# Side-chain changes in a minibinder against an Okeania nucleotidyltransferase domain

The target was a nucleotidyltransferase domain-containing protein from an unclassified Okeania. Its site comprised the face of a helix, the following strand and a nearby acidic loop.

Target sequence: MTAKDWEEIRRTVGKLERHPQLKEIIAKTRLGLENIYGERLEKLVLFGSQARGDARQDSDIDLLIVLKNPFDYSQESDRISYLIADICLEHTVVINSVFATLQKYQEYDGGLFRNIRQEGIPV

Starting design: MNIKSPESPNLRYVRKKGYAIFFIKSDKGMSYPIKIPAKGKTKQELFEIAKAKAEEKEREELQ

Co-folded model of the target and the binder:
Amino acid sequence: MTAKDWEEIRRTVGKLERHPQLKEIIAKTRLGLENIYGERLEKLVLFGSQARGDARQDSDIDLLIVLKNPFDYSQESDRISYLIADICLEHTVVINSVFATLQKYQEYDGGLFRNIRQEGIPV
Amino acid sequence: MNIKSPESPNLRYVRKKGYAIFFIKSDKGMSYPIKIPAKGKTKQELFEIAKAKAEEKEREELQ
């Protein structure tokens, strides 16, 4: 991730000031995911109401986890479960985790992935 | 979603800051965190709400 990418993320997350701890929560989640996946982690994308800027204080945090290679969805969900639960309990929030390959993120024509490509914020 | 009762081993449940926070594991192994305002609701009522929300999230994810 380049310095330019970091500048874009900082600017965009700053615009989403509705959740008081959003920047901290995203940073903790990204760091935990980087520790779990290392080079397999292609991208982390914030989407949904937090990304659109229409979130309420109690809105979920929706994250797309893009992995480089094919994966077993249930295995990866289980692999991150303690990390996600710890953050959810610490901050009294809900983090929804969705997984995709890079190809699916780029090419899948379902409504969810179209919305993520249109409104999602790389974090 | 194959969870029939709030005592299921595929469900974790914590009350915190006026919320009930559930971690519901589907029969496909996916875990769904759900947060619900707890005031004025029984555990069974909270469970039914959490199950419905988890099912909605599962449907959205599979589309």

The 63-residue binder met this surface with a three-stranded sheet and a helix. All structures and verdicts on binding here came from computation, and none was checked by experiment.

## 1. E61F

E61F greatly improved predicted binding. The glutamate, on the binder's helix, had lain against target Y73 and hydrogen-bonded to it. The phenylalanine instead settled against target F47, N96 and V98, a largely nonpolar patch that probably suited a ring better than a carboxylate. The sheet's contacts also shifted: binder Y19 replaced K17 and I21 against target T92, and binder K25 gained a hydrogen bond to target S74, while binder S31 lost its backbone bond to target S77. This became the best design so far.

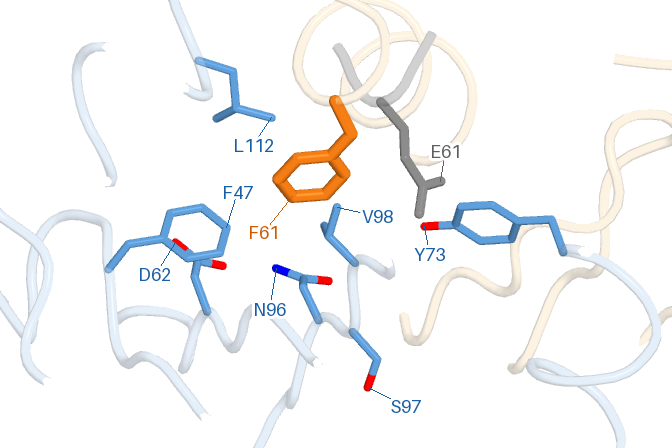
E61F near target F47, Y73, N96 and V98, with the old side chain gray, the new one orange and target residues blue. Only one of the repeated predictions is pictured each time, with dashes for its possible hydrogen bonds; a bond that most other predictions lack is treated as absent in the text.

## 2. V14E+F61T

With V14E+F61T, predicted binding was sharply reduced. Threonine made no lasting contact with the patch the ring had covered. The glutamate, on the binder's first strand, still touched target L89 but set a charge against a hydrocarbon side chain. Either change could have been costly.

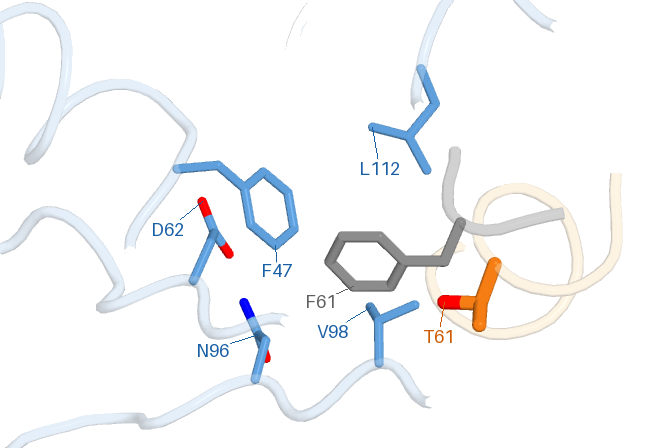
F61T beside target F47, N96 and V98.

## 3. G29V

Predicted binding was much reduced by G29V. The glycine, on the binder's third strand, had made a backbone hydrogen bond to target S77, whereas valine only grazed target Y73 and S74. A branched side chain probably kept the backbone from approaching closely enough.

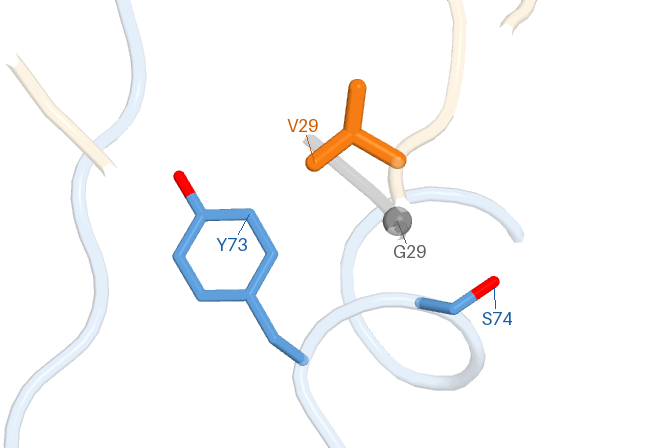
G29V with target Y73 and S74.

## 4. G29H

G29H also reduced predicted binding by a wide margin. Histidine brushed target S74, S77 and D78, and the backbone hydrogen bond was again missing. The same loss with such different side chains suggested that this position had little room for any.

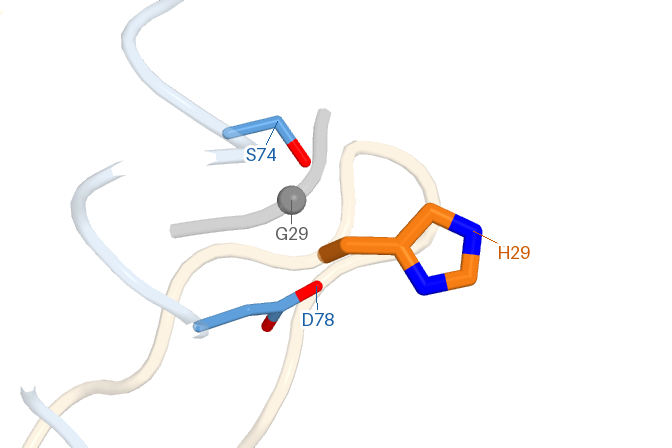
G29H near target S74 and D78, with the old binder superimposed on the new pose.

## 5. K16I+P33W

K16I+P33W left predicted binding greatly reduced. On the binder's first strand, K16 had hydrogen-bonded to the backbone of target L89, and on its third, P33 had rested against target C88 and V94. The mutant could not be placed reliably, so its contacts were unknown. Isoleucine's side chain cannot donate that bond, and tryptophan may have been too large, but both explanations remained conjecture.

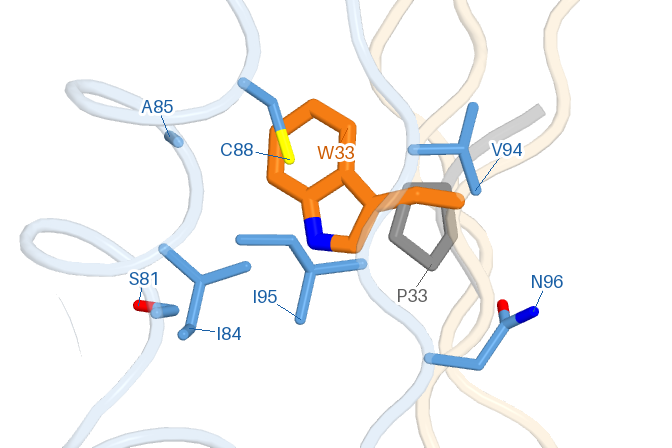
P33W among target I84, C88 and V94.

## 6. V14Y+F23Y

For V14Y+F23Y, predicted binding was strongly reduced. Binder Y14 kept the valine's contact with target L89. On the binder's second strand, F23 had covered target A85, C88 and L89; tyrosine retained only A85, hydrogen-bonding to its backbone, and binder P33 lost target C88. The new bond apparently did not repay the lost nonpolar contact, though extra bulk at binder position 14 may also have mattered.

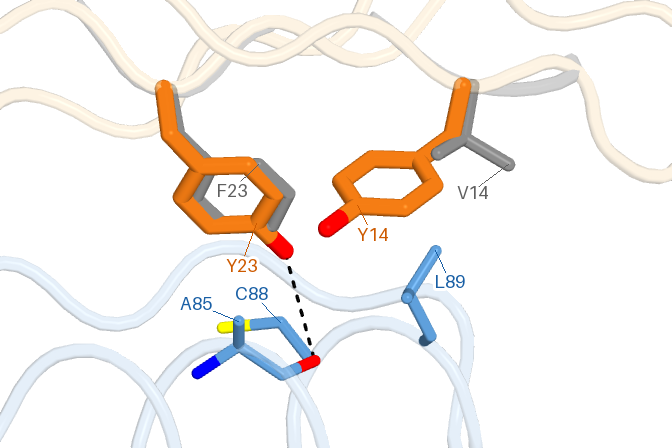
F23Y and V14Y facing target A85, C88 and L89.

## 7. Y19R+K28F

Y19R+K28F reduced predicted binding severely. Binder Y19, on the second strand, had leaned on target T92, while binder K28, in a loop, had scarcely reached target Y73. No trustworthy arrangement of the mutant complex emerged. Losing the tyrosine's contact was a plausible cause, but its effect could not be separated from that of the loop change.

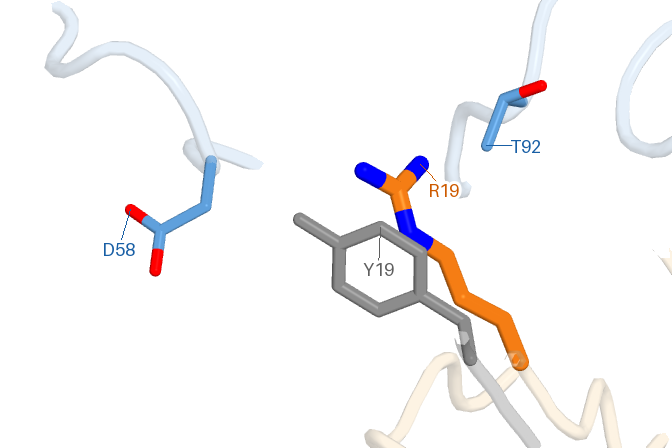
Y19R near target D58 and T92.

## 8. P33M

Predicted binding was reduced with P33M. Methionine touched target C88 and V94 just as proline had, so the differences lay elsewhere: binder V14 lost target L89 and binder F23 lost target C88, although binder K17 gained target T92. The longer side chain may have nudged the sheet off the target's helix.

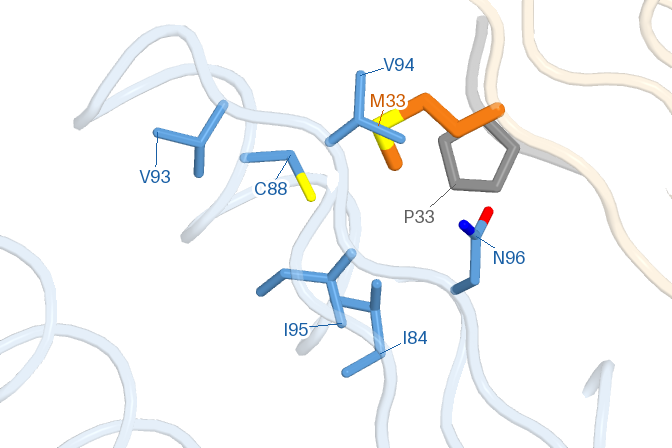
P33M beside target I84, C88 and V94.

## 9. F23S+K28I

The F23S+K28I mutant showed greatly reduced predicted binding. Serine held none of the ring's contacts with target A85, C88 and L89, and binder V14 and P33 also let go of target L89 and C88, respectively. The loop isoleucine only skimmed target Y73 and S74. Despite a new hydrogen bond from binder S31 to target S77, the pair probably left the nonpolar center of the interface underfilled.

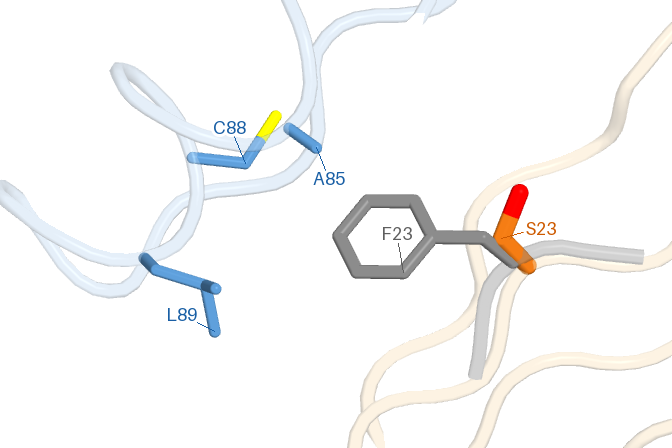
F23S opposite target A85, C88 and L89.

## 10. I21F+S31Y

Together, I21F+S31Y improved predicted binding. On the binder's second strand, isoleucine had touched only target L89, while phenylalanine spanned both L89 and T92. On the third, serine had hardly met target S77, while tyrosine lay against target S81. Binder P33 lost target V94. Both larger side chains plausibly buried more surface, though neither was introduced alone. The pair joined E61F in the best design so far.

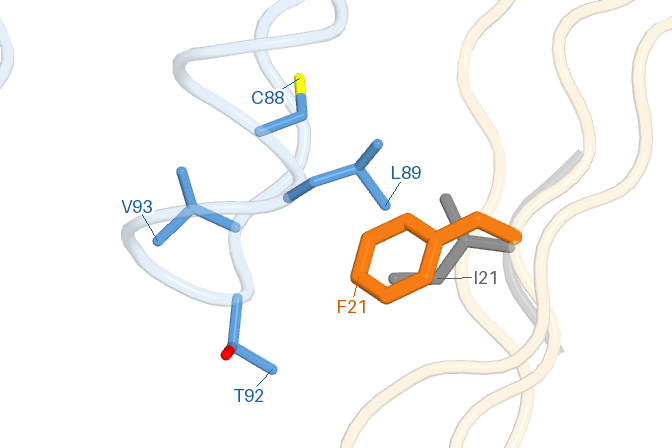
I21F with target C88, L89, T92 and V93.

## 11. E60Y

E60Y left predicted binding essentially unchanged. On the binder's helix, the glutamate had sat near target D62, another negative charge. Tyrosine removed that pairing and touched target L112, as did binder Q63, while binder F61 reached target D62. These contacts looked favorable and did not explain the lack of benefit. The change was not kept.

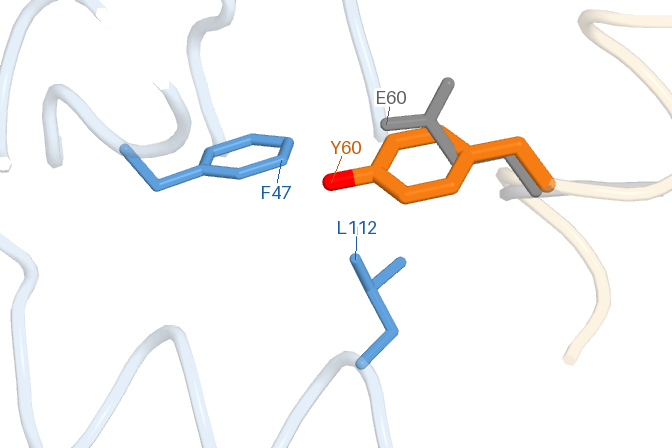
E60Y near target F47 and L112.

## 12. K53R

With K53R, predicted binding stayed about the same. Neither lysine nor arginine at this position on the binder's helix engaged the target consistently, and the charge was conserved, so the interface probably felt little difference. Lysine was retained.

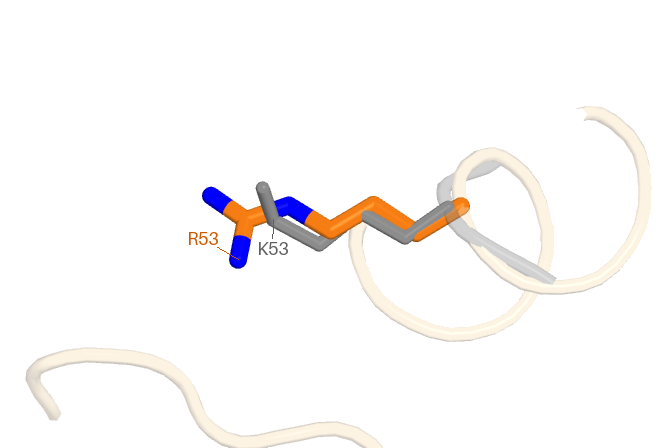
K53R, with no target residue close enough to show.

## 13. R12N+F61M

R12N+F61M reduced predicted binding. On the binder's first strand, asparagine gave up arginine's glancing contacts with target Y82, A85 and L89. Methionine kept target V98 but lost F47 and N96. As with threonine earlier, poorer coverage of this patch was a likely cause, although a contribution from R12N could not be excluded.

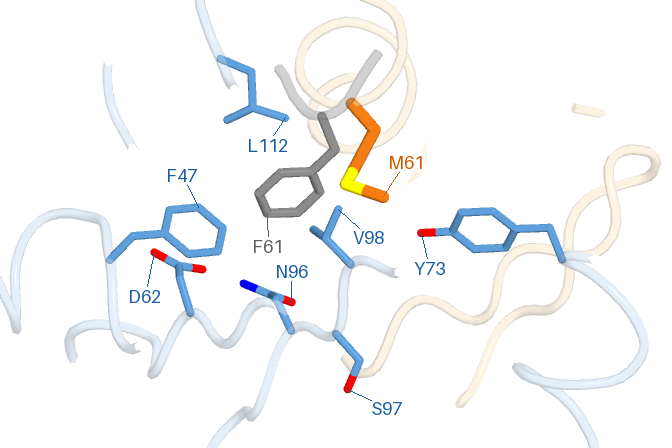
F61M beside target F47, N96 and V98.

## 14. K53R+E60Y

Combining K53R+E60Y made no appreciable difference to predicted binding. The arginine again found no stable partner, and the tyrosine again met target L112, with the same added contacts from binder F61 and Q63. Changes that were neutral separately stayed neutral together, and neither was carried forward.

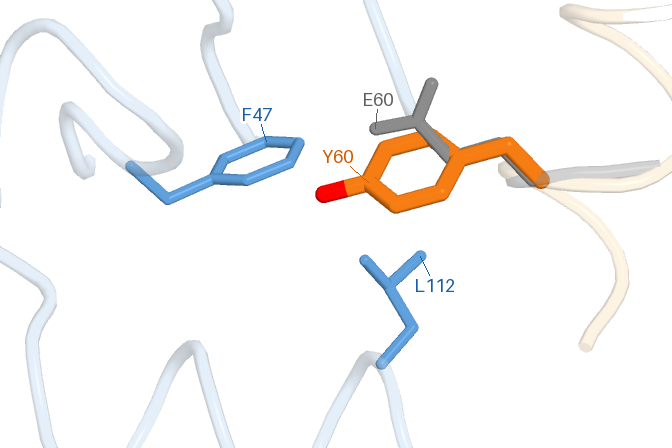
E60Y in the double mutant, with target F47 and L112.

## 15. Y31L

Predicted binding was effectively unchanged by Y31L. Leucine lay against target S81 as tyrosine had, suggesting that this binder position needed neither an aromatic ring nor a hydroxyl. The best design so far kept its tyrosine.

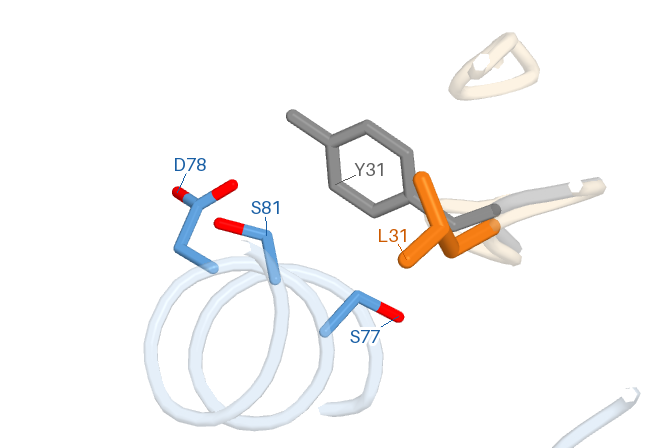
Y31L alongside target S77, D78 and S81.

## 16. V14Y+F21S

After V14Y+F21S, predicted binding was heavily reduced. Serine lost target T92 and only just reached target L89. Binder Y14 still touched L89, and binder R12 gained target Y82. Removing the ring at binder position 21 probably uncovered nonpolar surface, but V14Y had also appeared in an earlier poor mutant and may have shared the blame.

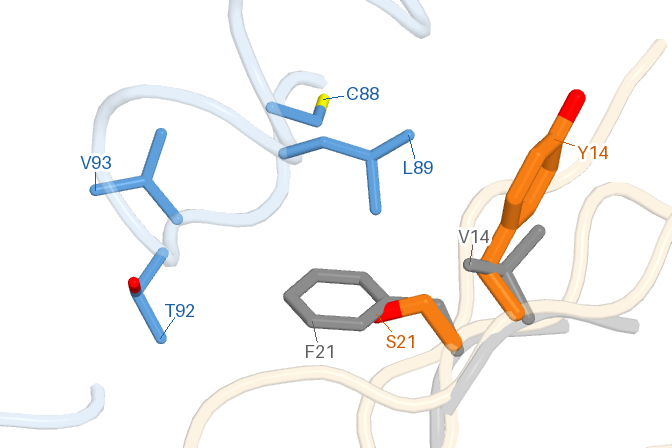
F21S and V14Y near target C88, L89 and T92.

## 17. E58D

E58D reduced predicted binding. Neither acid at this position on the binder's helix made a persistent target contact. Binder Y31 even gained a backbone hydrogen bond to target S77, and binder P33 regained target V94, so the contacts did not explain the result. Aspartate's lower helix propensity was one possible cause.

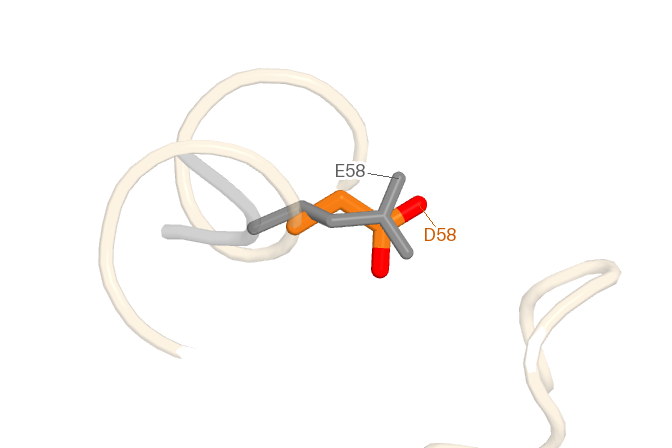
E58D, with no target residue near enough to be drawn.

## What this target wants from a binder

The best design overall carried I21F+S31Y+E61F, and its predicted binding was greatly improved over the start.

Final design: MNIKSPESPNLRYVRKKGYAFFFIKSDKGMYYPIKIPAKGKTKQELFEIAKAKAEEKEREFLQ

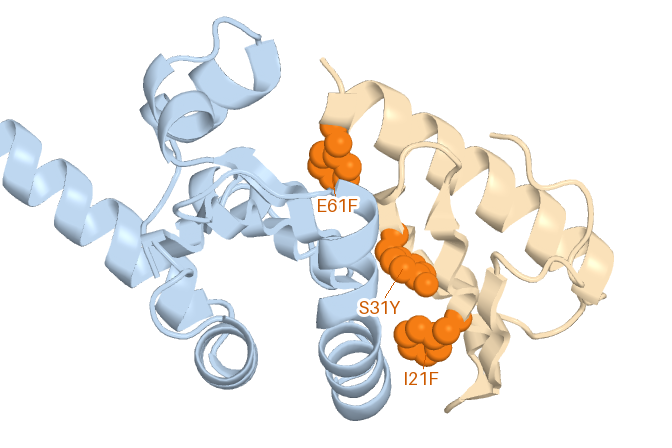
The whole final complex, with the target pale blue, the binder pale orange and the side chains changed by I21F+S31Y+E61F as orange spheres.

The predictions favored nonpolar coverage of two patches. Binder F61, the only individually isolated improvement, covered target F47, N96 and V98. On the sheet, binder V14, Y19, F21, F23 and P33 together covered target A85, C88, L89 and T92, with the best results coming from rings at 19, 21 and 23 and compact residues at 14 and 33. Binder position 29 favored glycine, with its backbone bond to target S77, while position 31 accepted tyrosine or leucine.

Binder lysines supplied polar contacts: K25, K35 and K57 formed salt bridges with target D78, D58 and D60, respectively, and binder K16 bonded to the backbone of target L89. Their individual worth was not tested.

The predictions argued against adding a side chain at binder position 29, enlarging P33 or shortening E58. From paired changes only, they also disfavored replacing the rings at 19, 21, 23 and 61, or putting charge or bulk at 14. Extra contacts around target L112 brought no predicted gain.